# Substitutions in a minibinder against YbeY

The target was the endoribonuclease YbeY from a Candidatus Moranbacteria bacterium, and the binder was a 66-residue miniprotein.

Target sequence: MRVSLSLASAKLPAGVSETFLRSIIRRTCQEAFPKLFQESGRGVELEVAFVSDSRIAKLNHEYRGKEKPTDVLSFGEFEERGQVAKATAKTLTLGTLILSLPFIRRSAREDGVSWEREFVFVFSHGVLHLLGFDHEERMFAIQDMVTDHFAPLKKQK

Starting binder: PRRRRRKRRLSAEDAREFLEAMRRRVERYFARRSPSDEDESLFAVVQRLLARFQSNGGAMFVYVYI

Folding the sequences together gives this model.
């Protein structure tokens, strides 16, 4: 499955590689639409930007008159997942994700999980929104499967 | 499986207002003469979002933290 990833910054945050991003996107798309992305060999393209807490909060602030940091903002081209299922283009333009890795790192610490697990959780959530999912059981199930694949919870034996 | 994080899709009217607010911030930014690298990258993203919003008749599906 082809993933065309546009990065808004030349420098990626420490611990985040383009290969890692592509693998999460690929797995998320393939779990969500196996016939479209596993069997038919369709690709996706999307833009990803990493910004500071202060910048992402300012974007969020102008909407509601409140300044709040957040982990991700999603700007999608598909209204619902049925539109993705019917898409005929060889490469689907999904849209744009704006992420705050500092927010994600703090959330991971607060929840007692690795930053990688929290990152996969937040990033796959954003990708699913771009695929036209709204908050529903199937979306959360896919998000959990992808997160467990890349960053399983550690166990003590 | 629902957890601590809640996001919602903006209505079409609220998404337009959100994007217009982003545009105004970009314009104020370009009035300055010494932007940081992060500022330039973010404003390039915002300019691309606005161009896409205009080219698709104002259809864009925005999810924000609640």
């Amino acid at each position: 499955m082809r993933v065309s990833l546009s990065l808004a910054s030349a420098k990626l945050p420490a611990g985040v590689s383009e290969t890692f991003l592509r693998s999460i996107i690929r797995r998320t798309c393939q779990e969500a639409f196996p016939k479209l992305f596993q069997e038919s060999g369709r690709g996706v393209e999307l833009e990803v930007a990493f910004v500071s807490d202060s910048r992402i909060a300012k974007l969020n602030h102008e909407y509601r008159g409140k300044e709040k940091p957040t982990d991700v903002l999603s700007f999608g081209e598909f209204e619902e997942r049925g539109q993705v299922a019917k898409a005929t283009a060889k490469t689907l333009t999904l849209g744009t994700l704006i992420l705050s890795l500092p927010f994600i790192r703090r959330s991971a610490r607060e929840d007692g999980v690795s930053w990688e697990r929290e990152f996969v959780f937040v990033f796959s959530h954003g990708v699913l929104h771009l695929l036209g999912f709204d908050h529903e059981e199937r979306m959360f199930a896919i998000q959990d499967m992808v997160t467990d694949h890349f960053a399983p919870l550690k166990k003590q034996k | 499986p629902r957890r601590r994080r809640r996001k919602r899709r903006l209505s079409a009217e609220d998404a337009r207002e959100f994007l217009e607010a982003m545009r105004r911030r970009v314009e104020r930014y370009f009035a300055r003469r010494s932007p940081s690298d992060e500022d330039e990258s973010l404003f390039a993203v915002v300019q691309r979002l606005l161009a896409r919003f205009q080219s698709n008749g104002g259809a864009m599906f925005v999810y924000v933290y609640i």

The binder's arginine-rich N-terminal loop lay near the target's Asp71, Glu118 and Phe140. Two binder helices covered the target's Leu59, Phe75 and Ile98, and a short C-terminal strand paired with its Ser74 and Gly76.

All structures and binding effects here were computed, so read them as predictions rather than measurements. Each round altered the parent sequence, the best design up to that point.

## Round 1: p.Arg25Tyr

Arg25, in the binder's first helix, only grazed the target's Lys58 and His61. Adding p.Arg25Tyr was predicted to make no difference to binding. The tyrosine packed against target Lys58, Leu59 and Glu62, but the extra contact brought no evident benefit.

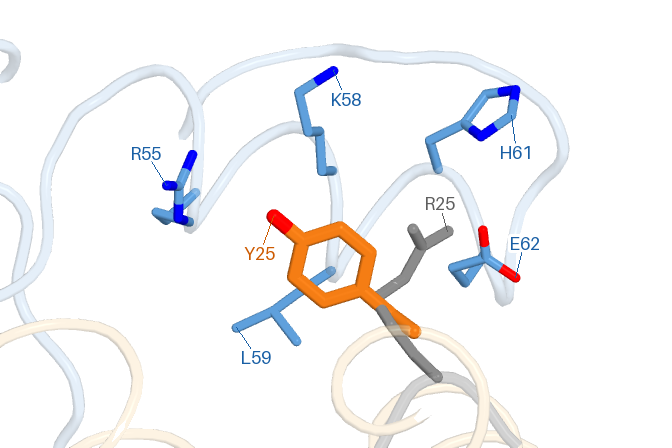
The p.Arg25Tyr site near target Lys58, Leu59, His61 and Glu62, with the old side chain gray, the new one orange and target residues blue. Dashes in these pictures mark polar contacts in a single prediction; the text counts only contacts that most of the models share.

## Round 2: p.Val64Ile

Val64, just past the binder's strand, rested on target Leu73. The complex bearing p.Val64Ile was likely no tighter or looser than the parent's. Isoleucine kept that contact, suggesting that either branched hydrophobic side chain sufficed.

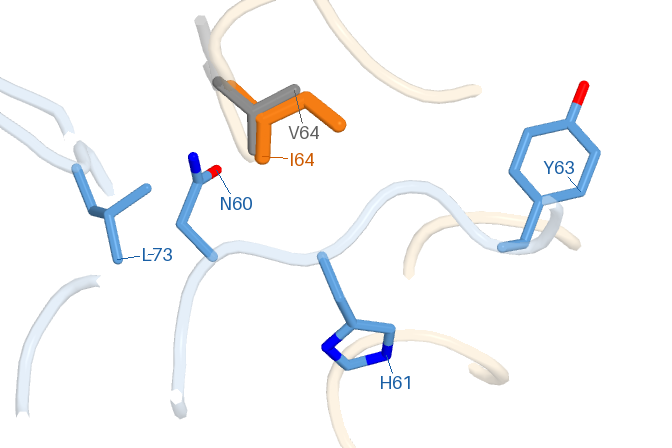
The p.Val64Ile site beside target Leu73.

## Round 3: p.Met22Pro and p.Arg28Lys

In the binder's first helix, Met22 packed against target Leu59 and Phe75, while Arg28 had no lasting partner. Introducing both substitutions brought a steep decline in predicted binding, and the binder could not be placed reliably. A helix-breaking proline at a packed position was the likelier cause, though neither change was tested alone.

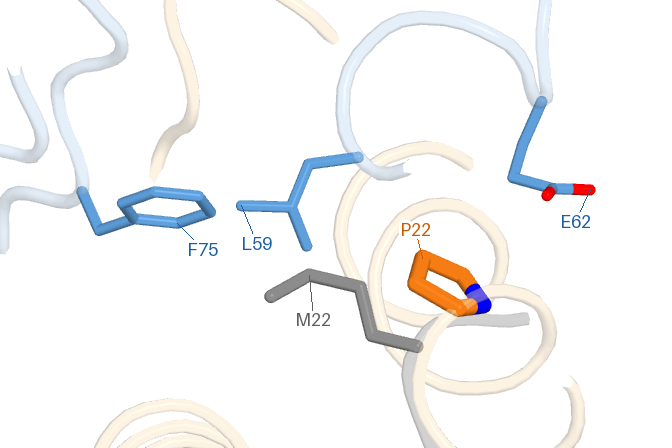
The p.Met22Pro site near target Leu59 and Phe75.

## Round 4: p.Arg5Ala

Arg5, in the binder's N-terminal loop, formed salt bridges with target Asp71 and Glu118. The p.Arg5Ala substitution left modelled binding essentially unchanged. Alanine merely brushed target His135, so those bridges appeared dispensable.

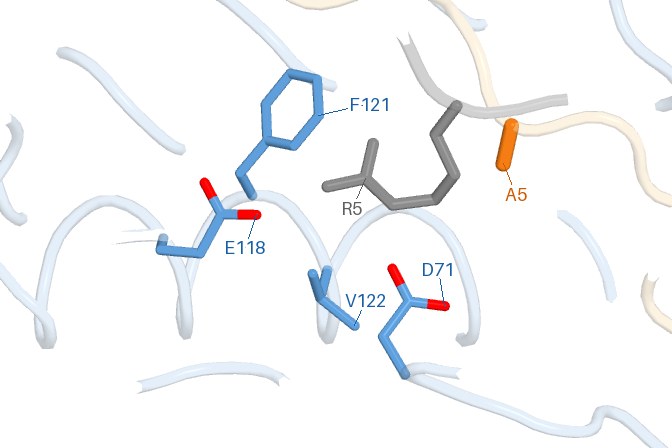
The p.Arg5Ala site near target Asp71 and Glu118.

## Round 5: p.Arg5Tyr

Tyrosine next replaced the same salt-bridging arginine. Variant p.Arg5Tyr behaved in the models much like the parent. The ring lay against target Phe140, trading charge pairing for aromatic packing without apparent gain.

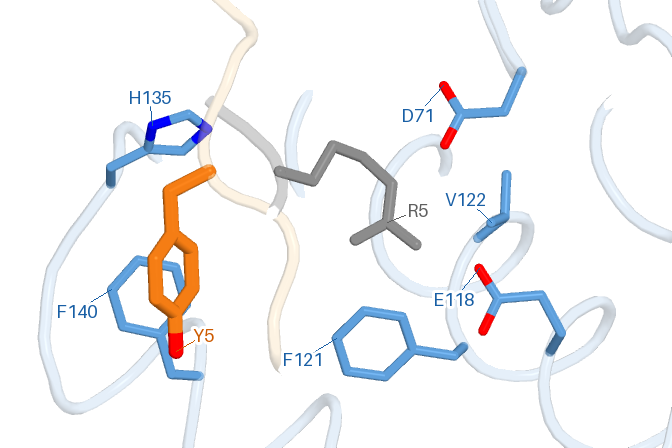
The p.Arg5Tyr site with target Asp71, Glu118 and Phe140.

## Round 6: p.Glu38Asp and p.Phe61Ala

Glu38, in the binder's second helix, hydrogen-bonded to the side chain and backbone of target Ser52. Phe61, in the binder's strand, paired with target Gly76 and packed along Gly76 to Glu79. The predicted verdict on the pair was a setback. Asp38 lost its hold on Ser52, and Ala61 kept only the backbone bond. Either loss could have mattered.

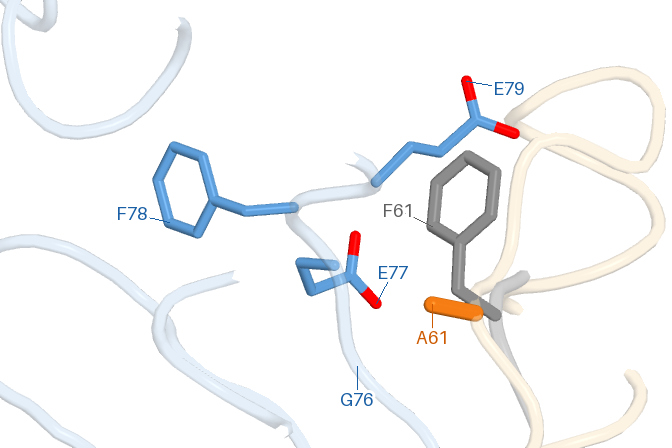
The p.Phe61Ala site beside target Gly76 to Glu79.

## Round 7: p.Asp39Tyr

Asp39, in the binder's second helix, formed a salt bridge with target Arg55. Adding p.Asp39Tyr was expected to make binding weaker. Tyrosine hydrogen-bonded to target Asp53 instead, probably a poor exchange for the charge pair, although contacts also shifted elsewhere.

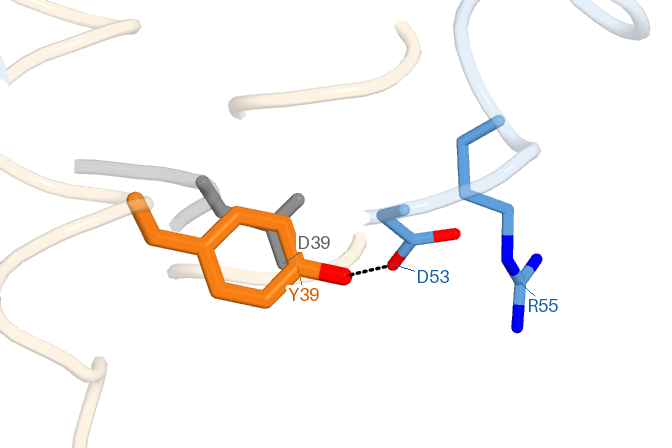
The p.Asp39Tyr site with target Asp53 and Arg55.

## Round 8: p.Val45His

Val45, also in the second helix, sat against target Ile98. The complex bearing p.Val45His was likely far looser than the parent's. No dependable binding arrangement emerged, perhaps because a larger, polar ring could not fit this hydrophobic spot.

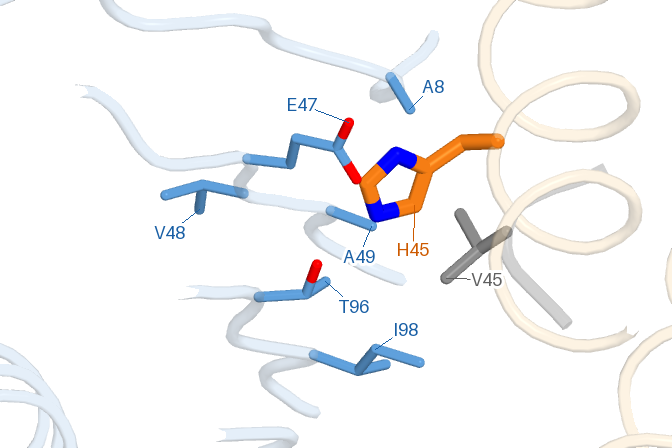
The p.Val45His site near target Ala8, Thr96 and Ile98.

## Round 9: p.Arg5Leu

The parent was still the starting design, with Arg5 bridging target Asp71 and Glu118. Introducing p.Arg5Leu gave no real shift in predicted binding. Leucine found no steady partner, but the binder's Arg3 picked up Glu118 and may have compensated.

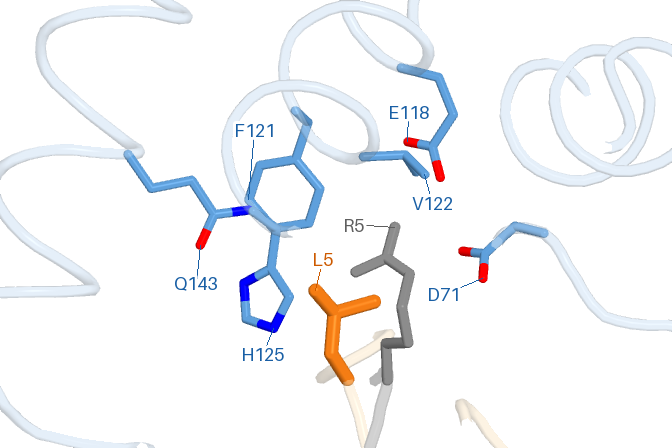
The p.Arg5Leu site near target Asp71, Glu118 and Phe121.

## Round 10: p.Arg5Met and p.Tyr29Met

This round changed the salt-bridging Arg5 along with Tyr29, a first-helix residue lacking stable target contact. Together they strengthened predicted binding, and the variant became the parent sequence.

Met5 packed on target Phe140, and Met29 on target Arg55 and Lys58, whose long hydrocarbon stems can suit a flexible nonpolar neighbour. The binder's Arg3 also gained a bridge to Glu118. Earlier neutral results at position 5 hinted that Met29 mattered, but its effect was never isolated.

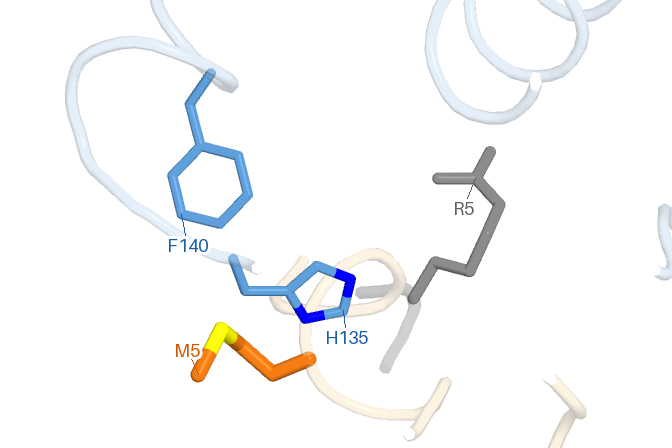
The p.Arg5Met site near target His135 and Phe140, with the old binder laid onto the new pose.

## Round 11: p.Glu38Asp

The binder's Glu38, hydrogen-bonded to target Ser52, was now changed alone. Variant p.Glu38Asp behaved as a compromised binder in the predictions. Aspartate kept the charge but held no contact, probably because it was one carbon too short. This may also explain part of round 6.

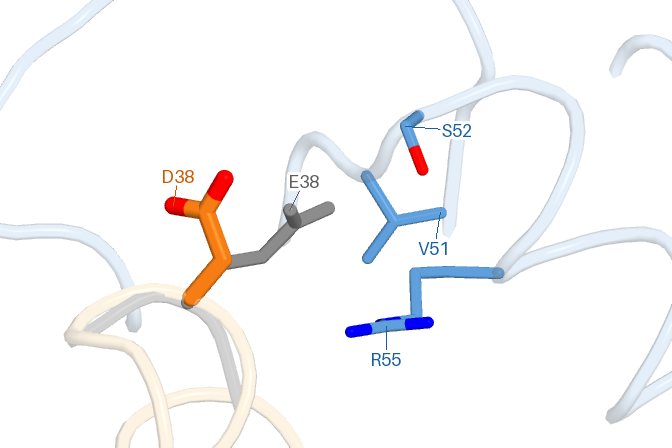
The p.Glu38Asp site near target Ser52 and Arg55.

## Round 12: p.Arg4Glu

The binder's loop residue Arg4 packed on target Phe121, His125 and Phe140, made a backbone hydrogen bond to His135 and formed a salt bridge with Asp144. In summary, p.Arg4Glu was computed to be neutral. Glutamate kept everything but the bridge, suggesting that charge mattered little in this arrangement.

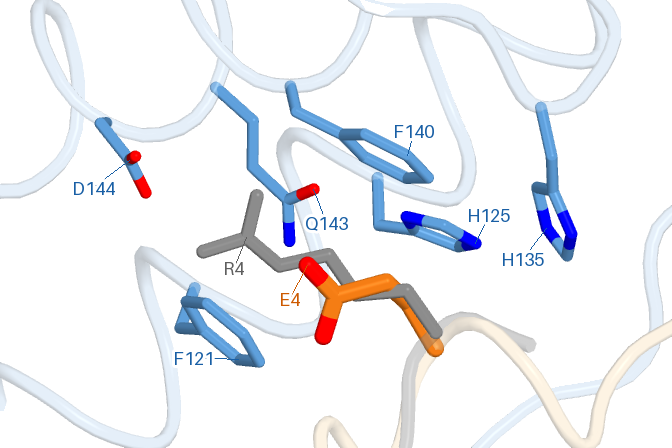
The p.Arg4Glu site among target Phe121, His125, Phe140 and Asp144.

## Round 13: p.Ser41Ala

Ser41, in the binder's second helix, hydrogen-bonded to the backbone of target Ala8. Adding p.Ser41Ala was predicted to leave binding about the same. Alanine only skimmed Ala8 and Ser9, while the binder's Met5 gained packing on target Phe121 and His125. The hydroxyl seemed expendable.

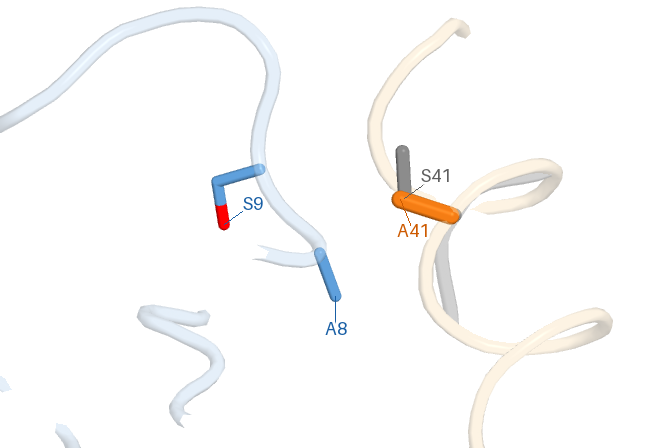
The p.Ser41Ala site beside target Ala8 and Ser9.

## Round 14: p.Tyr65Pro

Tyr65, in the binder's C-terminal loop, packed against target Thr70. The complex bearing p.Tyr65Pro was likely much tighter, and this variant became the parent sequence.

Proline touched both Thr70 and Asn60, and its ring may have stiffened the tail beyond the strand. The binder's N-terminal loop also rearranged: Arg2 reached target Asp144 and Asp148, and Arg3 replaced Arg4 on Phe121. The local contacts alone did not explain so large a gain.

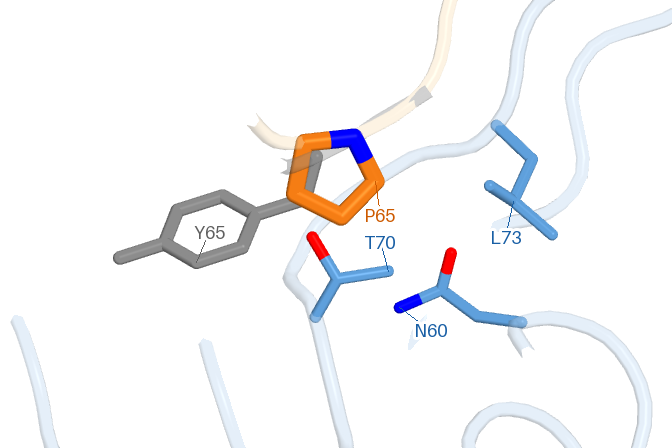
The p.Tyr65Pro site with target Asn60 and Thr70.

## Round 15: p.Arg4Glu and p.Lys7His

In this parent, the binder's Arg4 bridged target Glu137 and Asp144 and packed on Phe140. Its Lys7 bridged Asp71 and made a backbone hydrogen bond to His135. Introducing the two substitutions produced a decline in predicted binding.

Glu4 scarcely met Phe140, His7 hydrogen-bonded to Asp71 and Val72, and the binder's Arg2 lost its acidic partners. Reduced positive charge near an acidic surface was a plausible cause. Round 12 did not clear p.Arg4Glu, since Arg4 had sat differently then.

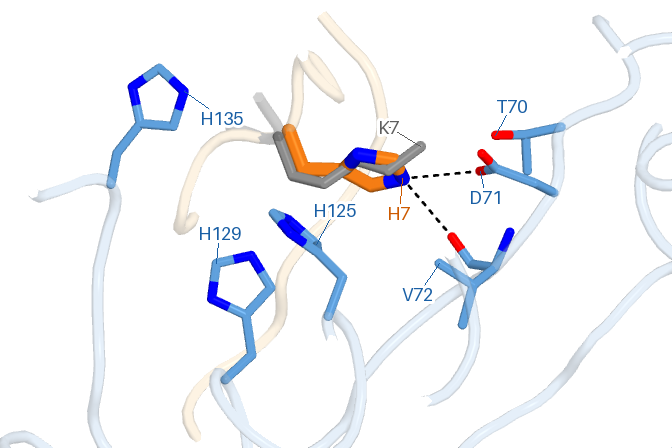
The p.Lys7His site near target Asp71, Val72 and His135.

## Round 16: p.Phe18Val and p.Phe61Leu

Phe18, in the binder's first helix, packed on target Asn60, Leu73 and Phe75, while the strand's Phe61 lay along Gly76 to Glu79. The pair weakened modelled binding. Leu61 retained its predecessor's contacts, whereas Val18 only grazed target Leu59. Lost bulk at position 18 was therefore the stronger suspect, though it was not tested separately.

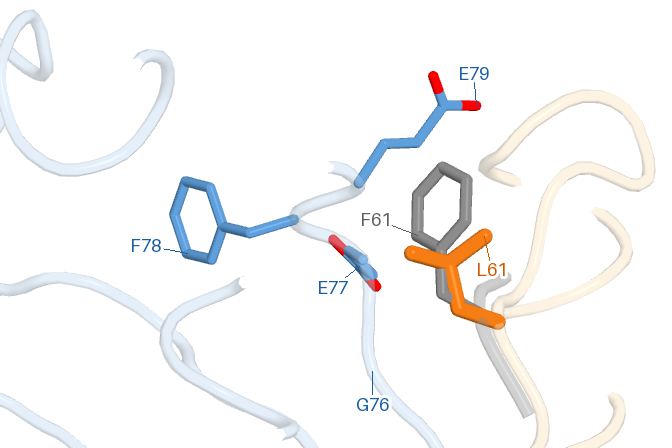
The p.Phe61Leu site beside target Gly76 to Glu79.

## What this target wants from a binder

The best design came from round 14 and carried p.Arg5Met, p.Tyr29Met and p.Tyr65Pro. It was predicted to bind far better than the start, with a confidently modelled interface.

Final binder: PRRRMRKRRLSAEDAREFLEAMRRRVERMFARRSPSDEDESLFAVVQRLLARFQSNGGAMFVYVPI

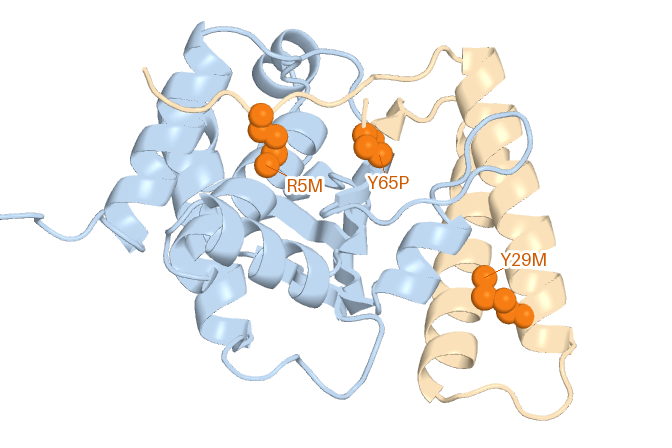
The final complex, with the target pale blue, the binder pale orange and the changed side chains as orange spheres.

The predictions favored a hydrophobic core, with the binder's Phe18, Leu19, Met22, Leu42 and Leu49 covering target Leu59, Leu73 and Phe75, and a compact Val45 against Ile98. Binder residues 61 to 63 supplied strand pairing and substantial side chains, with proline preferred over tyrosine at 65. The methionines at 5 and 29 were favored as a pair.

Around that core, the models favored a full-length glutamate at binder position 38 for target Ser52, an acid at 39 for Arg55, and a basic N-terminal loop facing the target's acidic residues. Binder positions 5, 25, 41 and 64 tolerated the replacements tried. The predictions argued against histidine at 45 and, less certainly because these changes came in pairs, against proline in the first helix, small residues at 18 or 61, and removing positive charge from both 4 and 7.